Scientist: A tryptophan on one of its helices marks the site on this target, a bacterial transporter, or possibly one domain of it. The binder is an 84-residue minibinder.

Target: MTDPLHGVTLQTIVERLADEYGWEGLAQRVPVRCFQYDPSVQSSLKFLRKTPWARARVEALYVDLVTR

Starting binder: SEEETLNNSVDFLTEMSEQVPKIDDPELKKKAKEFDKVVKQLKKARKKGDLDEIRKLMRDNFKVHSDLNDLYEKKLDELEKANQ

Predicted structure:
């Protein structure tokens, strides 16, 4: 099975999810501060880089999105 | 779908309750234990397929979750600064 995360940056993942769901929709699915309050791609990357378990959850949402 | 959204949220909150207390901080562990009680109720409601109960639990326990989020981000920031 082809890995849908291969060659995909975390920045691209966050941008695609925010474009698809909006920051509000993303926050409803993954209720973290960086999606709830003054969200931005950069603040999201800062949090996700230091929180591998949350990054994995966000990556799973992306995989669901692109494999539909 | 709203069901998919709520299921994603419950999955995330479940993992949050397991991961946050791995930071060795007594204040964080105490708040996470309080939050774990909410997660247990959420998992019961999901098992019953009761989406209305899931919504109610999230609404009624918003402050417990918000306080945990704030504390976790604070402790992560403190750890980051200590390593600079």
């Amino acid at each position: 099975m082809t890995d849908p995360l291969h060659g995909v940056t975390l920045q691209t993942i966050v941008e695609r999810l925010a474009d698809e769901y909006g920051w509000e929709g993303l926050a409803q699915r993954v209720p973290v501060r960086c999606f709830q309050y003054d969200p931005s791609v950069q603040s999201s990357l800062k949090f996700l880089r230091k929180t591998p378990w949350a990054r994995a959850r966000v990556e799973a949402l992306y995989v669901d999105l692109v494999t539909r | 779908s709203e069901e998919e959204t709520l299921n994603n949220s419950v999955d995330f909150l479940t993992e949050m309750s397991e991961q946050v207390p791995k930071i060795d901080d007594p204040e964080l562990k105490k708040k996470a234990k309080e939050f774990d009680k909410v997660v247990k109720q959420l998992k019961k409601a999901r098992k019953k397929g009761d989406l209305d109960e899931i919504r109610k639990l999230m609404r009624d326990n918003f402050k417990v979750h918000s306080d945990l989020n704030d504390l976790y981000e604070k402790k992560l920031d403190e750890l980051e600064k200590a390593n600079q």

Colleague: That is the target's W53, which binder helices 1 and 3 both touch. Every structure and outcome here is computed, with effects judged at the modelled interface, and none is measured.

Scientist: Binder S9 hydrogen-bonds to the target's Q28 backbone, and binder E80 grazes K50. Tighter or looser binding after S9E with E80Q?

Colleague: Far looser, by prediction, with no reliable pose. Glutamate may fit poorly against that backbone, though either replacement could be responsible.

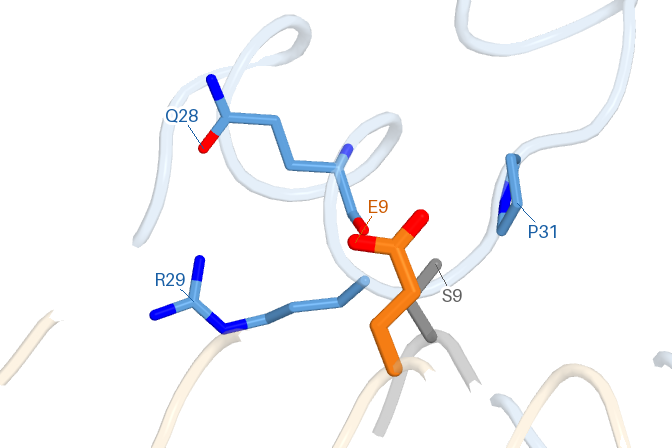
S9E laid onto the parent's pose near Q28, R29 and P31, with the old side chain gray, the new one orange and target residues blue. Only one of the repeated predictions is pictured each time, with dashes for its possible hydrogen bonds; the text follows the consensus of the predictions, so the two can differ.

Scientist: Binder S66, on helix 3, has no consistent target contact. Should S66Y go into the affinity-maturation round?

Colleague: Yes; it is predicted to boost binding, and this variant becomes the parent sequence. Tyrosine lies against target P31, V32, R33 and Q36 and hydrogen-bonds to Q36, while binder N69 gains a hydrogen bond to the R33 backbone. The ring probably covers surface that serine cannot reach.

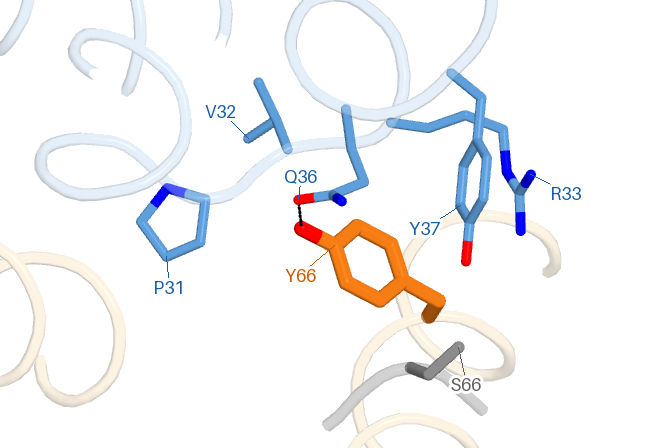
S66Y beside target P31, V32, R33, Q36 and Y37.

Scientist: Binder Q19 rests on W53, and binder D70 forms a salt bridge with R33. I only have budget for variants that improve binding. Does Q19E with D70V qualify?

Colleague: It qualifies; predicted binding goes up, and both join the parent sequence. E19 still touches W53, V70 sits against R33, and binder E73 takes over the salt bridge. Valine may suit the arginine's hydrocarbon stem, but I cannot credit either replacement alone.

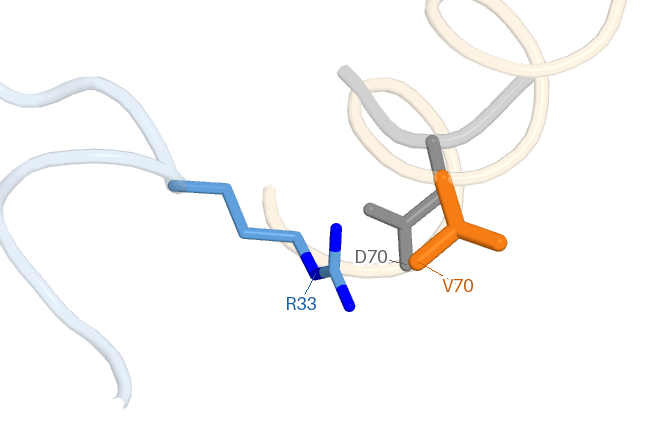
D70V beside target R33.

Scientist: Binder M16 also leans on W53. Can you tell me whether M16L damages the interface?

Colleague: Yes, binding likely suffers in the model. Leucine still meets W53, but binder N69 loses its hydrogen bond to the R33 backbone. Perhaps flexible methionine fits the ring better than branched leucine.

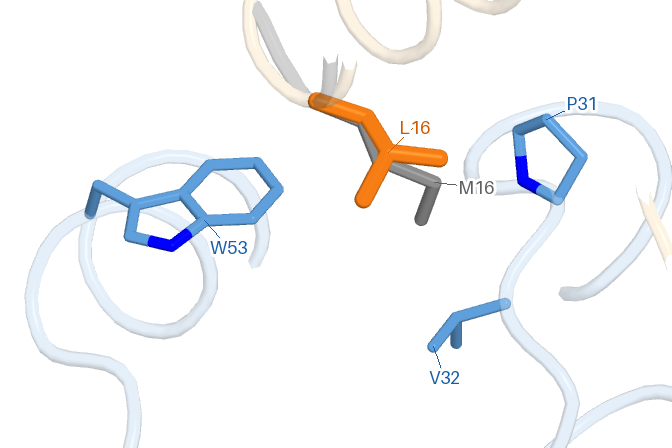
M16L among target P31, V32 and W53.

Scientist: Binder E15 and E19 both touch W53, and E15 pairs with target R57. Tighter or looser after E15M with E19M?

Colleague: Looser, the prediction says. Both methionines reach W53, but the R57 salt bridge disappears. That is a plausible cost, although the replacements are not tested separately.

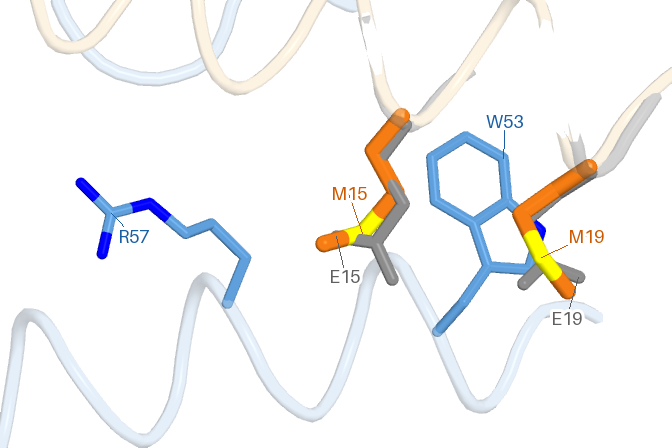
E15M and E19M near target W53 and R57.

Scientist: Binder Y72 lies against target F47 and T51 and hydrogen-bonds to W53. Does Y72I belong in the maturation round?

Colleague: No; it is predicted to undermine binding badly. Isoleucine touches W53, but loses F47, T51 and the hydrogen bond. This spot seems to need tyrosine's long ring and polar tip.

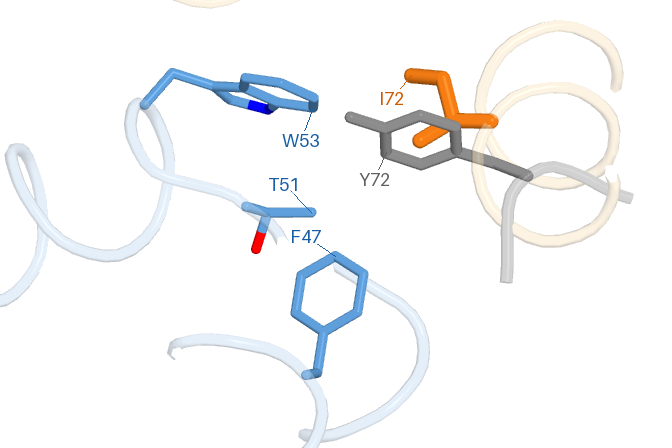
Y72I among target F47, T51 and W53.

Scientist: Binder N8 brushes R29, while binder E73 pairs with R33 and touches F47. Does N8K with E73L earn a place in my budget?

Colleague: It doesn't; predicted binding drops steeply, and no dependable pose emerges. Leucine cannot form the salt bridge, and lysine brings positive charge near R29. Either could hurt.

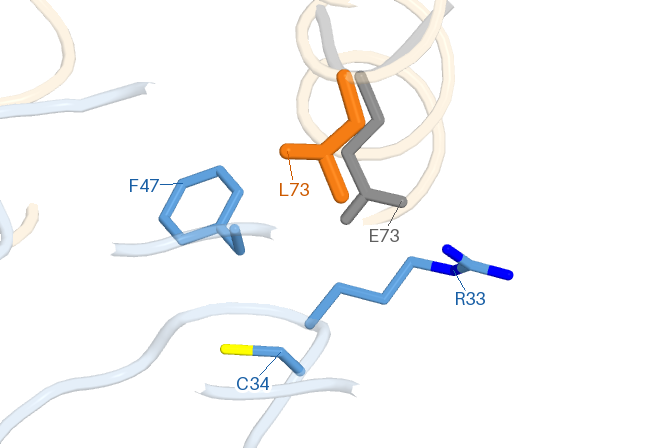
E73L laid onto the parent's pose near target R33, C34 and F47.

Scientist: Binder N8 still only skims R29, and binder N69 touches R33 and hydrogen-bonds to its backbone. Does N8L with N69Q harm the interface?

Colleague: No, the model suggests binding benefits, and the parent sequence takes both. L8 settles against R29. Q69 keeps the backbone bond, adds contact with V32 and hydrogen-bonds to Q36. Binder T5 and S9 also regain hydrogen bonds to R29 and the Q28 backbone. Better packing and a longer amide may both contribute.

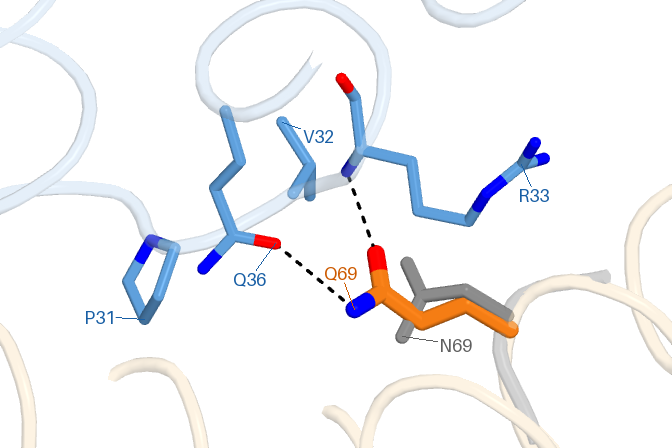
N69Q beside target P31, V32, R33 and Q36.

Scientist: Binder F62 hardly reaches target Y37. Tighter or looser with F62M?

Colleague: Neither, really, as predicted, so the parent sequence stays. Methionine makes the same glancing contact, suggesting the ring contributes little there.

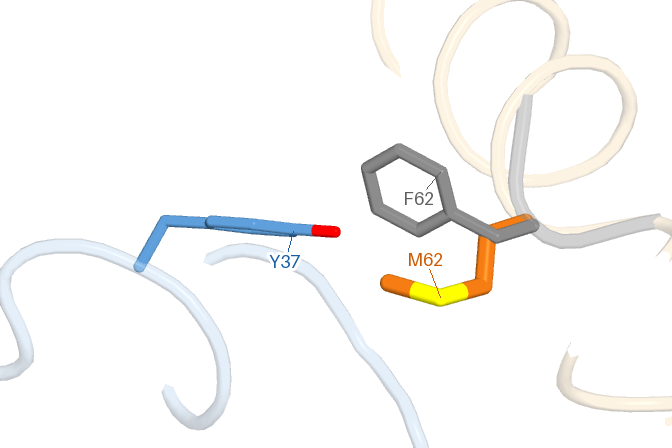
F62M near target Y37.

Scientist: Should F62K, at that same light contact with Y37, go into the round?

Colleague: Optional; computed binding seems unaffected, and F62 remains. Lysine also just brushes Y37. This position is probably peripheral enough to accept a charge.

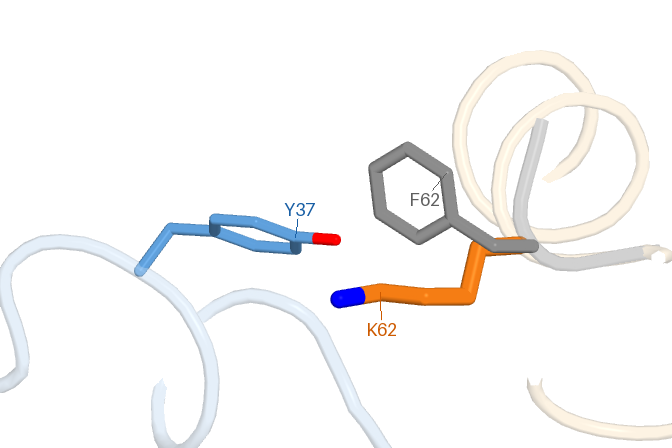
F62K near target Y37.

Scientist: Binder V70 sits against R33. Does V70I qualify as an improvement?

Colleague: It doesn't; predicted binding is flat. Isoleucine touches R33 too, while binder E73 loses some contact with it. The extra carbon apparently buys nothing overall.

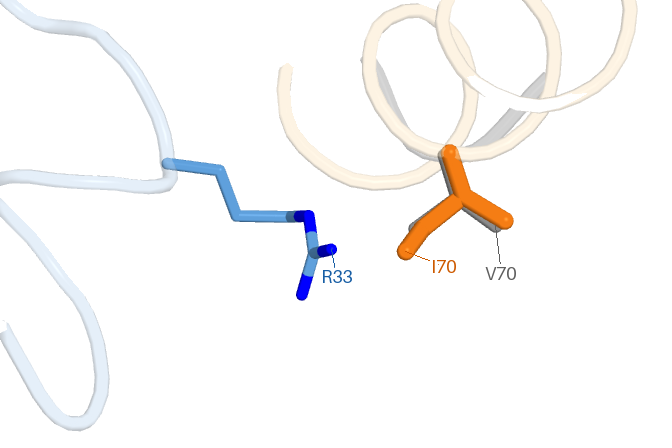
V70I beside target R33.

Scientist: Binder D11 grazes R57, as F62 does Y37. Would D11S with F62Y damage the interface?

Colleague: No, modelled binding likely holds. S11 hydrogen-bonds to R57, and Y62 has no lasting target contact. A new hydrogen bond need not bring a net gain, and neither replacement is kept.

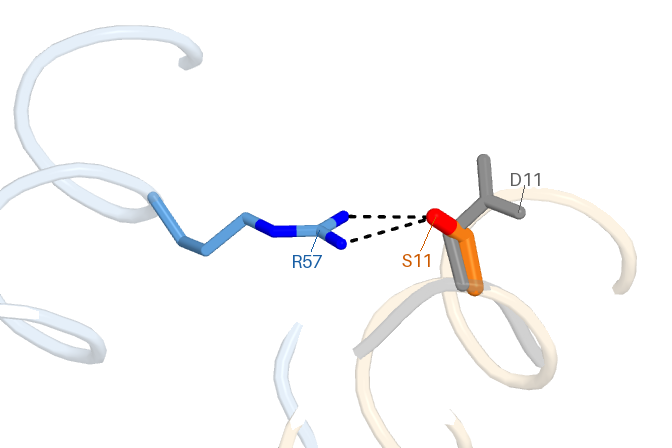
D11S near target R57.

Scientist: Binder L8 rests on R29, and S9 touches P31 and bonds to the Q28 backbone. Tighter or looser after L8F with S9D?

Colleague: Much looser, in the prediction. F8 leaves R29 and merely brushes R57, D9 scarcely meets Q28, R29 or P31, and binder T5 loses R29 too. The bulky ring or the acid may dislodge this end of helix 1.

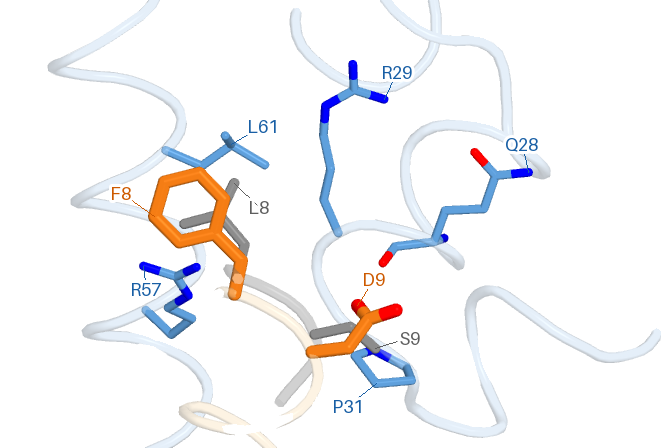
S9D and L8F near target Q28, R29, P31, R57 and L61.

Scientist: Binder T5 lies against Q28 and R29 and hydrogen-bonds to R29. Should T5S go into the round?

Colleague: Optional; predicted binding is about the same, so T5 stays. Serine's hydroxyl keeps the R29 bond, though the packing goes, as does binder S9's bond to Q28. Those contacts seem dispensable here.

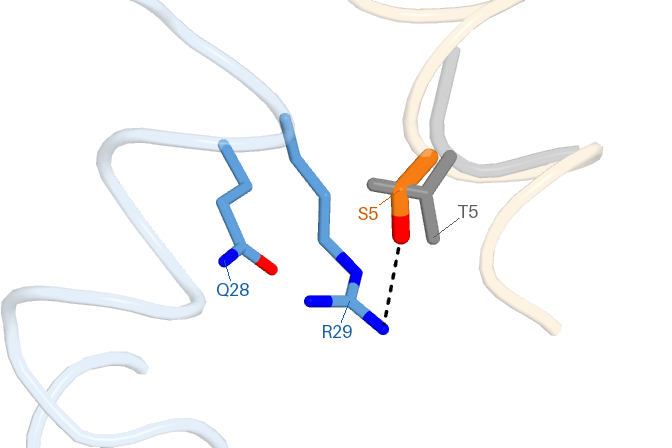
T5S beside target Q28 and R29.

Scientist: Binder F12 nestles among target V30, P31, V32, W53, A54 and R57, and binder E80 now pairs with K50. Is F12K with E80P worth my budget?

Colleague: It isn't; expected binding falls sharply, with no credible pose. Lysine would put a charge into a largely nonpolar pocket, while proline removes a salt bridge and may distort helix 3. Their effects cannot be separated.

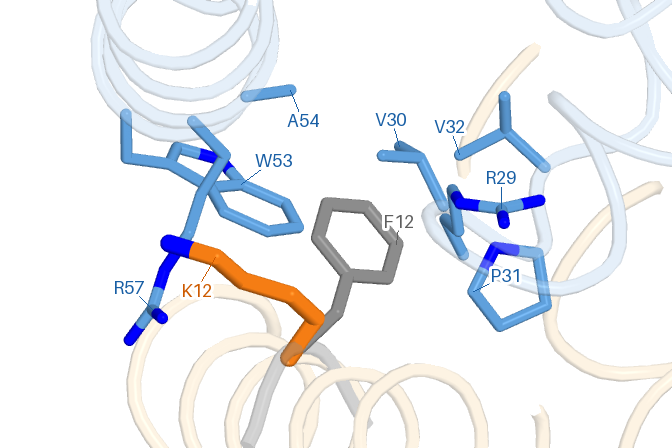
F12K laid onto the parent's pose among target R29, V30, P31, V32, W53, A54 and R57.

Scientist: Binder S9 meets Q28 and P31, and F62 skims Y37. Does S9N with F62Y hurt the interface?

Colleague: No, binding is predicted to hold, and the parent sequence is unchanged. N9 keeps the backbone bond and lies against Q28 and P31, while Y62 makes no regular contact. Serine and asparagine are neutral hydrogen-bond donors, unlike glutamate and aspartate, which may explain the pattern at position 9. All those variants carry a second replacement, though.

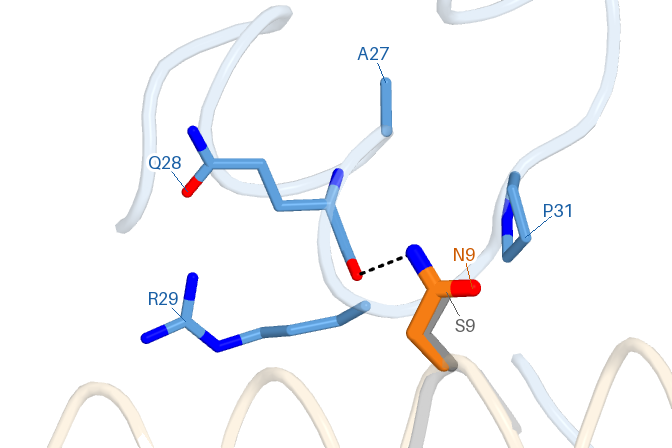
S9N beside target A27, Q28, R29 and P31.

Scientist: Binder Y66 now rests on R33 and Y37. Tighter or looser after Y66P?

Colleague: Far looser, by prediction, and the pose becomes uncertain. Since even serine supports a pose here, proline probably disrupts helix 3 as well as removing the ring.

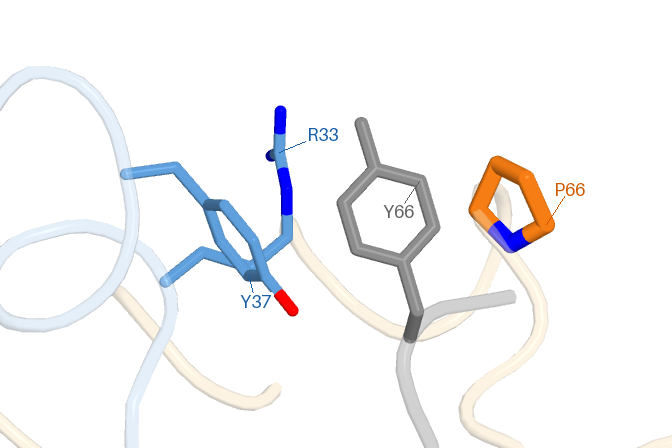
Y66P laid onto the parent's pose near target R33 and Y37.

Scientist: Which design comes out best overall?

Colleague: The one carrying N8L, Q19E, S66Y, N69Q and D70V. It is predicted to bind far better than the start, with a confidently modelled interface.

Final binder: SEEETLNLSVDFLTEMSEEVPKIDDPELKKKAKEFDKVVKQLKKARKKGDLDEIRKLMRDNFKVHYDLQVLYEKKLDELEKANQ

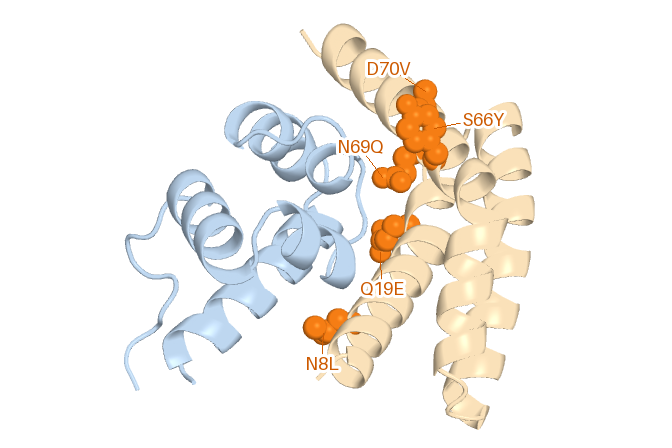
The final complex, with the target pale blue, the binder pale orange and side chains that differ from the start as orange spheres.

Scientist: So what does this target want from a binder?

Colleague: The predictions favor a nonpolar core around the target's W53 and P31, with binder F12 in the pocket, flexible M16 against the tryptophan and Y72 spanning F47, T51 and W53. Along the target's P31 to Y37 stretch, they favor tyrosine at binder position 66, the one gain traced to a single replacement. Glutamine at 69 and valine or isoleucine at 70 also suit it, and leucine at 8 suits R29, though these gains come from paired replacements.

Around that core, the favored design sets acids against the target's positive charges: E15 with R57, E73 with R33, and D77 and E80 with K50. Small neutral polar side chains suit binder positions 5 and 9, while 62 is permissive. The predictions argue against leucine at 16, isoleucine at 72 and proline within helix 3. Less certainly, they disfavor acids at 9, lysine or phenylalanine at 8, a charge at 12, and giving up the salt bridges at 15 and 73.